Nanobody mutations at the surface of a Thorarchaeota profilin

Target, profilin from a Thorarchaeota archaeon: MESAIDNAWKALYFNNSKFQAFAVSAGSKIIWQTSNWNLVNGIEEIDHSMRSGADISLDGTEYGTVIREKHRYAGTAPDGKGHLLMAQIVGDTWVIAWVEESAIPALALVDLEMAAIGLKGAV

Starting nanobody: QVKLQESGGGLVQPGGSLRLSCASSVPVSSLEFVGWYRQAPGKQRELVAGIFNDGTAMYADSVKGRFTISRDDAKNTVFLQMNSLTTEDTAVYYCNARGSERGRFREYWGQGTQVTVSS

Folding the sequences together gives this model.
């Protein structure tokens, strides 16, 4: 499981270096995250916002919703603070990523969705 | 601040080899990723090879089997061995390092080294 997630992150990062951080969640729990990103204290709020439809707030940054669908999300922070992306793997498990501001959220989200597909059956 | 210094570029005939070096001002083992990008005239910069801090190497399809990236932690240096070069490999090659600084990724770039493959 952790080896598969690590491999998916490396492949995602190598193919699109605008991805700067990556995590896998199950409900309100983080099961894997890159060393540069600690989502443990923010994941409950993210999970709640996804269910309620509210904009996501993380570490004092509010992400304005660009895409919100049942299986995927993209939000953009102000002031060049990048984009927050999420894609469902299966059930309540998700990949969560942060990309730099120069990324086009909808295009980066496609790459994240491919990583989520690759993790199906591994989580 | 991470400083990167490339060396090893030059002029080589098709079929030849070159070895690029990227010396780092910090331990390369402390960096999340070190990679080589290249940019040919009129083209966008592209990632051609990279090595993660755990030693995992990845390559673009266009160089796979011909290029080898490696790391020497004692010398704080990353190498790119380029074999079987073609004119399509002509570009400026840039070393790129990524690490964490105050809880966020930071990118650092070298100045670039010219590789020219010509008969």
């Amino acid at each position: 499981m952790e080896s598969a997630i690590d491999n998916a992150w490396k492949a995602l990062y190598f193919n699109n270096s605008k991805f700067q951080a990556f995590a896998v969640s199950a409900g309100s729990k983080i099961i894997w995250q890159t060393s540069n990103w600690n989502l443990v204290n923010g994941i409950e709020e993210i999970d709640h916002s996804m269910r309620s439809g509210a904009d996501i707030s993380l570490d004092g940054t509010e992400y304005g919703t660009v895409i919100r669908e049942k299986h995927r999300y993209a939000g953009t922070a102000p002031d060049g603070k990048g984009h927050l992306l999420m894609a469902q793997i299966v059930g309540d498990t998700w990949v969560i990523a942060w990309v730099e501001e120069s990324a086009i959220p909808a295009l980066a989200l496609v790459d994240l969705e491919m990583a989520a597909i690759g993790l199906k059956g591994a989580v | 601040q991470v400083k990167l210094q490339e060396s090893g570029g030059g002029l080589v005939q098709p079929g030849g080899s070159l070895r690029l070096s990227c010396a780092s001002s910090v331990p390369v083992s402390s960096l999340e990723f070190v990679g080589w990008y290249r940019q040919a005239p009129g083209k966008q910069r592209e990632l051609v090879a990279g090595i993660f801090n755990d030693g995992t190497a990845m390559y673009a399809d266009s160089v796979k089997g011909r290029f080898t990236i490696s790391r020497d932690d004692a010398k704080n240096t990353v190498f790119l061995q380029m074999n079987s070069l073609t004119t399509e490999d002509t570009a400026v090659y840039y070393c790129n390092a990524r690490g964490s600084e105050r809880g966020r990724f930071r990118e650092y770039w070298g100045q670039g080294t010219q590789v020219t493959v010509s008969s």

The site on the target comprises helix residues D6, W9, K10, A11, Y13 and F14, strand residue Q20, and loop residues S17, S35 and N36. Numbering is sequential along each chain, with no antibody scheme. All structures and binding effects here are computed, not observed. Each variant is made from, and compared with, the best design so far, called the parent sequence.

Were the binder to take on F33L, G50Q and Y59D, the predicted result would be a large loss of binding. No reliable pose emerges. In the parent, F33 of CDR1 rests on target Y13 and F14, while G50 and Y59 of CDR2 graze F14. Losing a ring or crowding F14 could each be responsible.

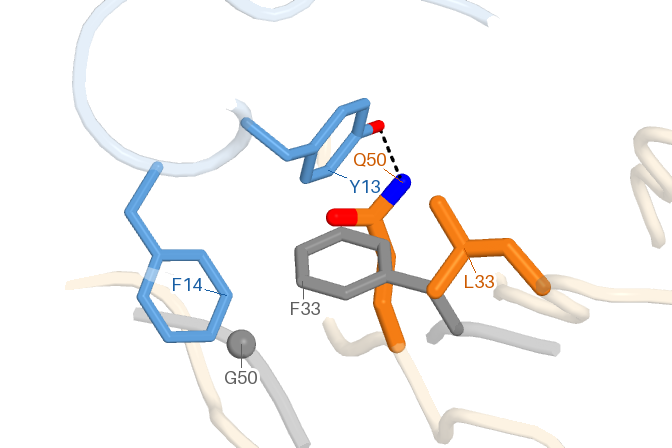
F33L and G50Q beside target Y13 and F14, with old side chains gray, new ones orange and target residues blue. The close-ups each come from a single predicted structure, whose polar contacts are dashed; some don't hold up in repeat predictions, and the text doesn't count them.

Once D54I is adopted, the binder is predicted to bind far more loosely. D54 in CDR2 forms a salt bridge with target K10, and with isoleucine the model cannot place the binder confidently. The bridge seems to outweigh any repulsion from nearby target D6.

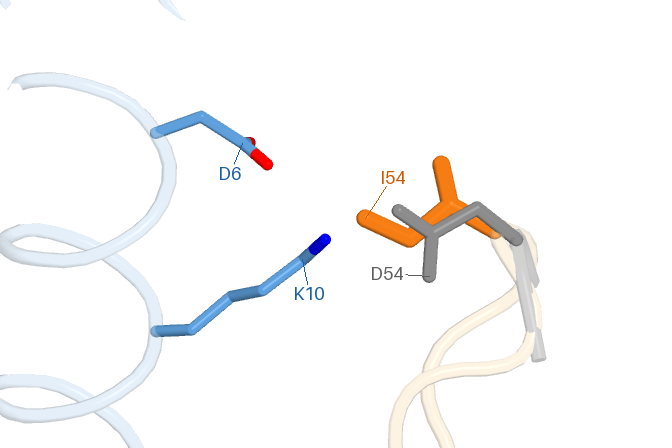
D54I overlaid on the parent's pose, with target D6 and K10.

For the E107H variant, we'd expect stronger binding than the parent's. E107 in CDR3 lies near target E100, another negative charge, whereas histidine just brushes target Y13. Relief of that repulsion probably explains the gain. This variant becomes the parent sequence.

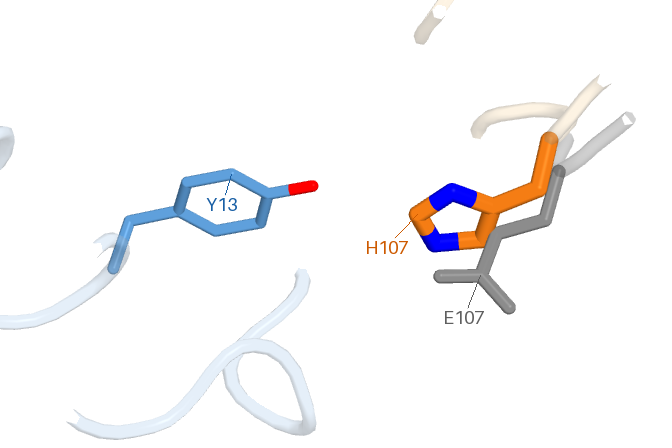
E107H with target Y13.

Making M58Y, R104S and F105A would, by prediction, weaken binding. Y58 in CDR2 keeps methionine's packing on target K10, A11 and F14 and adds a hydrogen bond to the N7 backbone. In CDR3, however, F105's packing on target Y13 and Q20 disappears, along with R104's light contacts. Those losses may outweigh the new bonds, including ones from binder Y37 and T56.

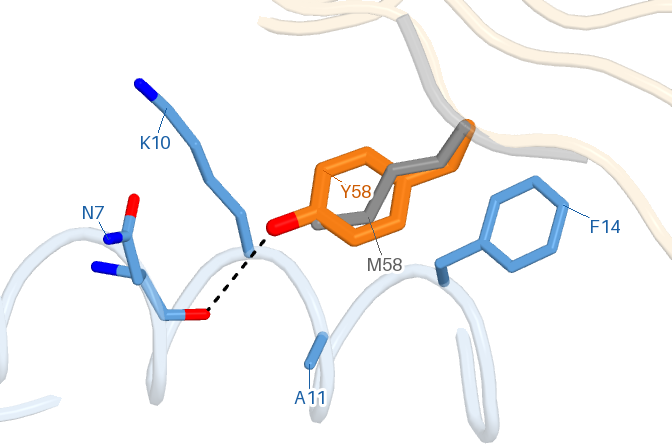
M58Y with target N7, K10, A11 and F14.

With F33G, Y59F and R98Y in place, modelled binding is much looser, and the pose is undetermined. Glycine removes the ring lying against target Y13 and F14, a plausible cause. R98 in CDR3, which packs on Y13 and hydrogen-bonds to the target's Q20 backbone, changes too, so blame cannot be assigned.

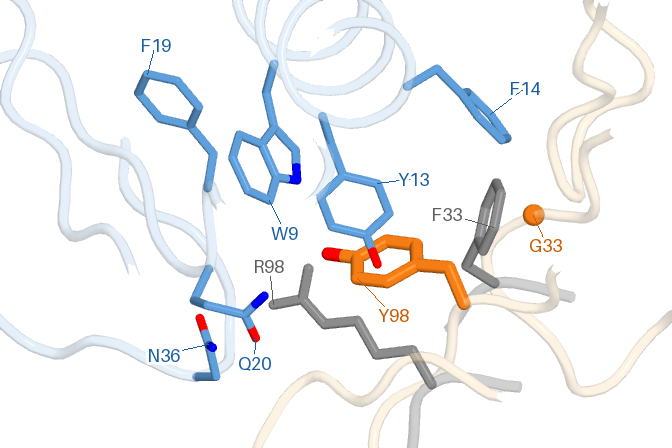
R98Y and F33G amid target W9, Y13, F14, Q20 and N36.

For M58R, we'd expect binding on par with the parent's. Arginine covers the same target residues, K10, A11 and F14, presumably because its long aliphatic stem can stand in for methionine. The parent keeps M58.

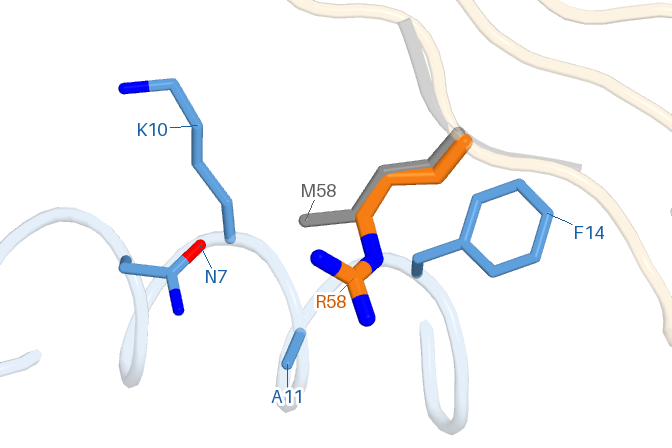
M58R with target N7, K10, A11 and F14.

Were the binder to take on R98Y, R104K and F105Y, predicted binding would be essentially unchanged. The pose shifts. Y98 retains arginine's contacts and adds hydrogen bonds to target Q20 and N36, while Y105 moves from Y13 and Q20 to N36, and K104 has no lasting contact. Gains and losses may cancel, and the parent stands.

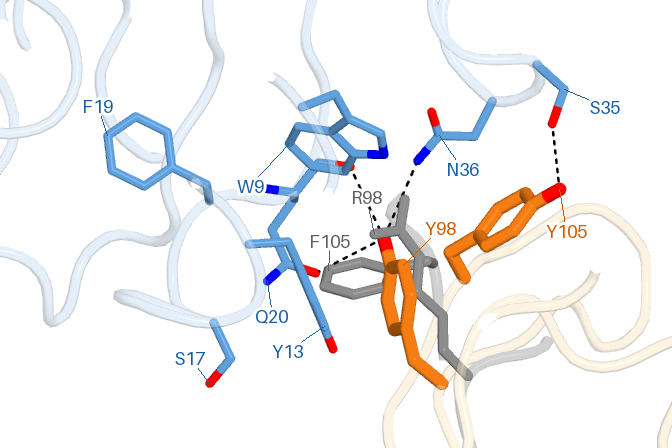
R98Y and F105Y near target Y13, Q20 and N36.

Once F52D, Y59F and R104M are adopted, predicted binding falls sharply and no dependable pose remains. F52 in CDR2 packs against target K10 and Y13, while the other two positions make only glancing contact. That makes the replacement of this ring by a small, charged group the likeliest cause.

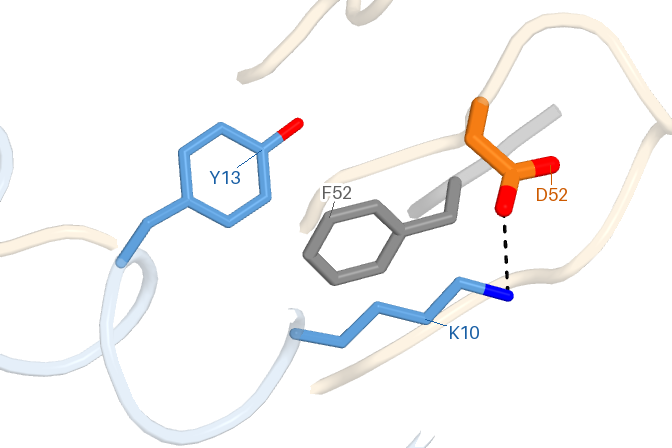
F52D with target K10 and Y13.

For F52N alone, we'd expect much weaker binding than the parent's. Again the binder finds no settled position. Asparagine is uncharged, so the problem appears to be loss of the broad nonpolar face that covers target Y13 and the stem of K10.

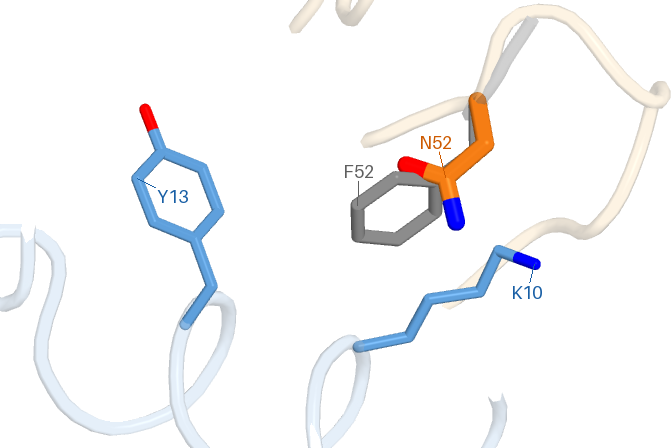
F52N overlaid on the parent's pose, with target K10 and Y13.

Introducing F33Y, F52D and R98A would bring a large predicted loss of binding, leaving no trustworthy pose. All three original side chains pack on target Y13. Losing F52 may be enough, given the previous variant, though alanine also strips away R98's side chain.

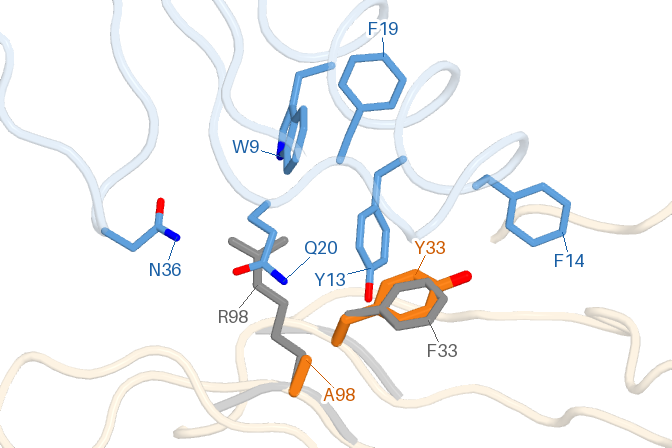
F33Y and R98A overlaid on the parent's pose, near target Y13, F14 and Q20.

With F33Y, T56K and G103Y, the binder is expected to bind about as before. Y33 packs on target Y13 and F14 as phenylalanine does, suggesting that either ring serves. K56 in CDR2 keeps threonine's contact with target K10. Y103 in CDR3 trades glycine's backbone hydrogen bond to target N36 for faint contacts. None is carried forward.

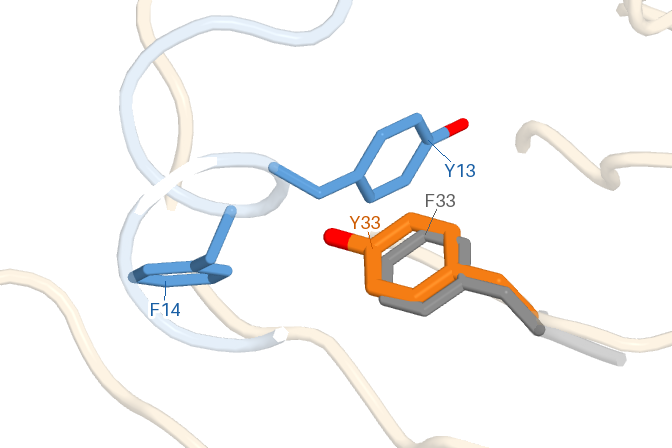
F33Y with target Y13 and F14.

For R104Y, we'd expect binding similar to the parent's. Arginine skims target Q20, K81 and W98, and tyrosine settles against W98. The added packing brings no evident benefit, so this position looks peripheral, and the parent is retained.

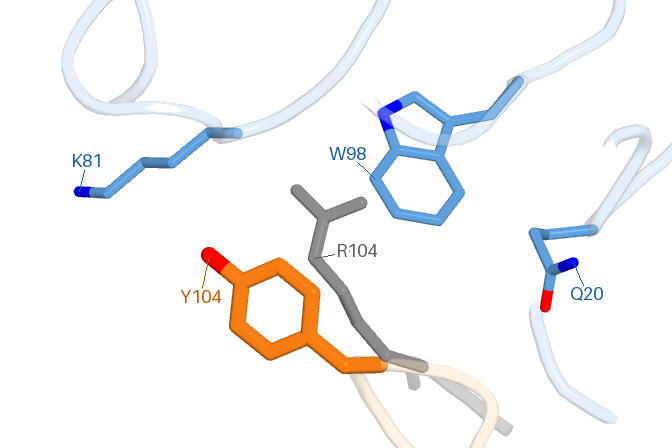
R104Y with target Q20, K81 and W98.

Were the binder to take on G50V, M58Y and F105S, modelled binding would drop steeply, with no convincing pose. Serine gives up F105's packing on target Y13 and Q20. Yet an earlier variant holds a pose with Y58 and a small residue at 105, so suspicion falls on valine, which may not fit beside target F14.

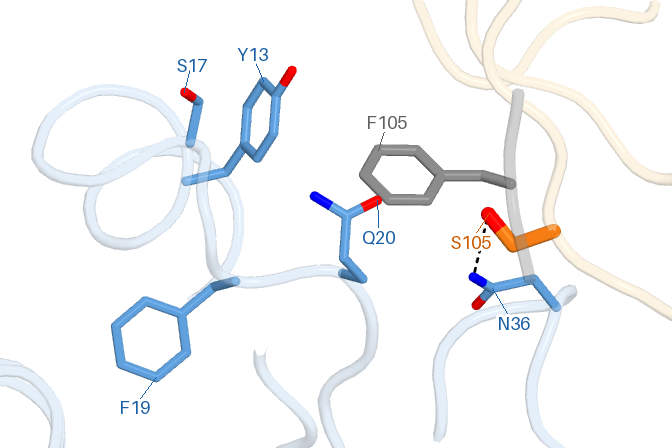
F105S near target Y13, Q20 and N36.

Once Y59F is adopted, predicted binding stays about level. Either ring only grazes target F14, so the hydroxyl seems dispensable. Binder F105 picks up packing on target A21 and W98 without apparent advantage, and the parent keeps Y59.

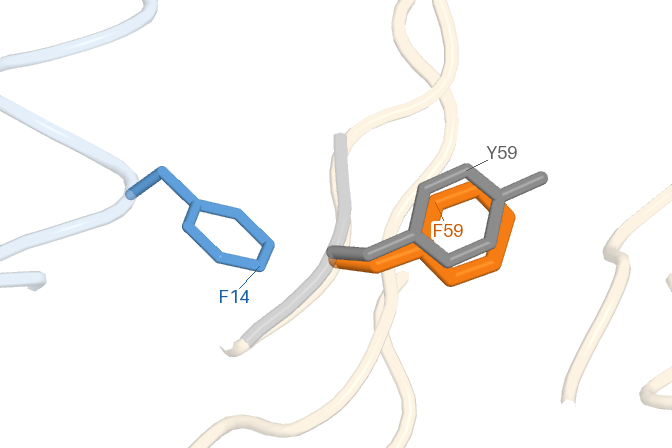
Y59F with target F14.

For the variant with G99L, S100V and R104S, all in CDR3, we'd expect stronger binding. V100 packs on target S35 and N36, where serine has no steady contact. L99 stays clear of the target, and S104 brushes N36. New hydrogen bonds join binder E32 to target W9, binder R98 to target Q20, and the backbones of binder G103 and target S35. The loop may be better seated, though no single mutation can be credited. All three enter the parent sequence.

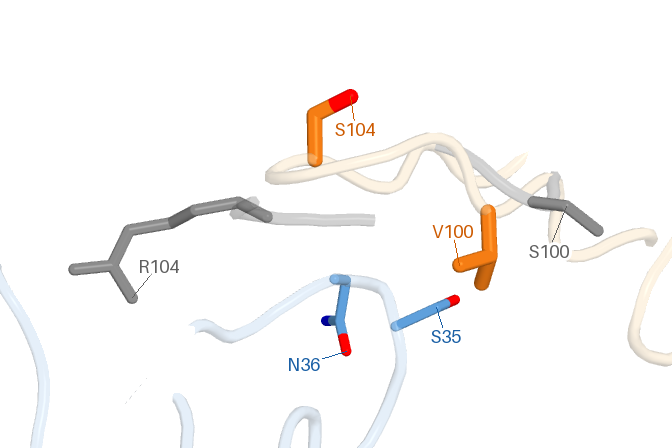
R104S and S100V with target S35 and N36, the old binder overlaid on the new pose.

Adding M58R, F105A and R106Y would give a predicted improvement in binding. R58 packs on target A11 and F14 but leaves K10, A105 keeps N36 but leaves Q20, and position 106 has no stable contact before or after. Binder G103 also loses its bond to target S35. The contacts do not explain the gain. This variant becomes the parent sequence.

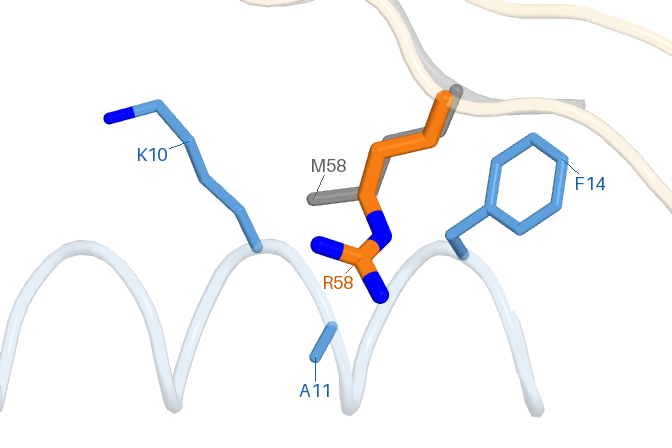
M58R with target K10, A11 and F14.

With R58W, G103L and A105K in place, the binder is predicted to bind far more loosely. W58 adds packing on target K10. L103 moves from the target's S35 and N36 to its W37 and W98, and K105 from target N36 to E100. Binder V100 loses its hold on S35 and N36, so the bulkier residues may pull CDR3 off that loop.

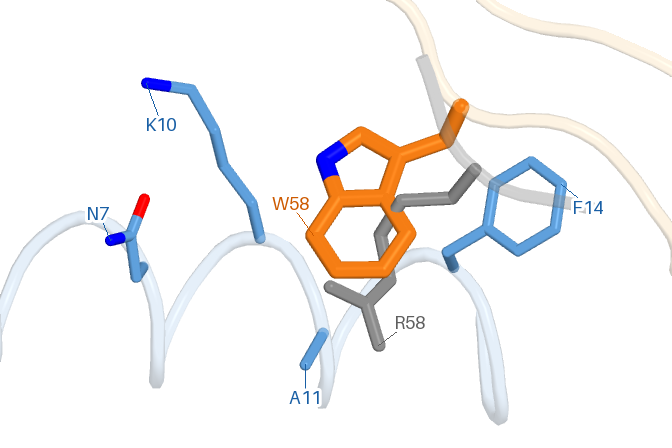
R58W with target N7, K10, A11 and F14.

The best design overall carries M58R, G99L, S100V, R104S, F105A, R106Y and E107H. It has a confidently modelled interface and is predicted to bind far better than the starting nanobody.

Final sequence: QVKLQESGGGLVQPGGSLRLSCASSVPVSSLEFVGWYRQAPGKQRELVAGIFNDGTARYADSVKGRFTISRDDAKNTVFLQMNSLTTEDTAVYYCNARLVERGSAYHYWGQGTQVTVSS

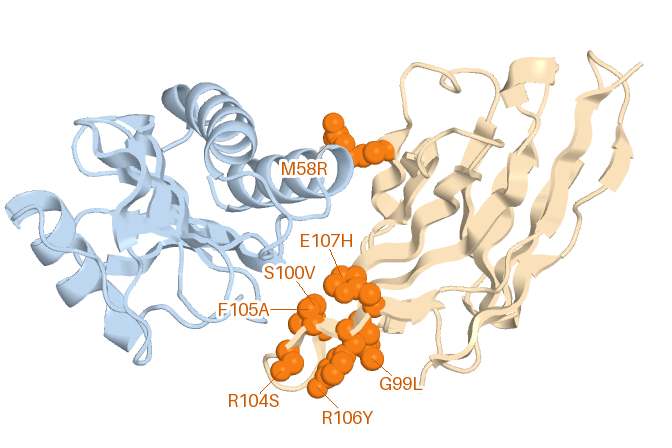
The final complex, with the target pale blue, the binder pale orange and side chains that differ from the start as orange spheres.

On this target, the predictions favor nonpolar cover over the helix face at K10, Y13 and F14. The binder supplies it with an aromatic ring at 33, phenylalanine at 52 and framework L47, while D54 pairs with target K10. Binder position 58 accepts methionine or arginine against target A11 and F14. In CDR3, the favored arrangement has R98 packing on target Y13, R98 and H107 hydrogen-bonding to target Q20, and compact side chains, V100 and A105, against the target's S35 and N36 loop.

The predictions disfavor small polar residues at binder position 52, loss of the salt bridge at 54, and an acidic residue at 107 near target E100. Enlarging G50, removing the ring at 33, and adding bulk at 58, 103 and 105 together also look risky, though that evidence comes only from combined mutations.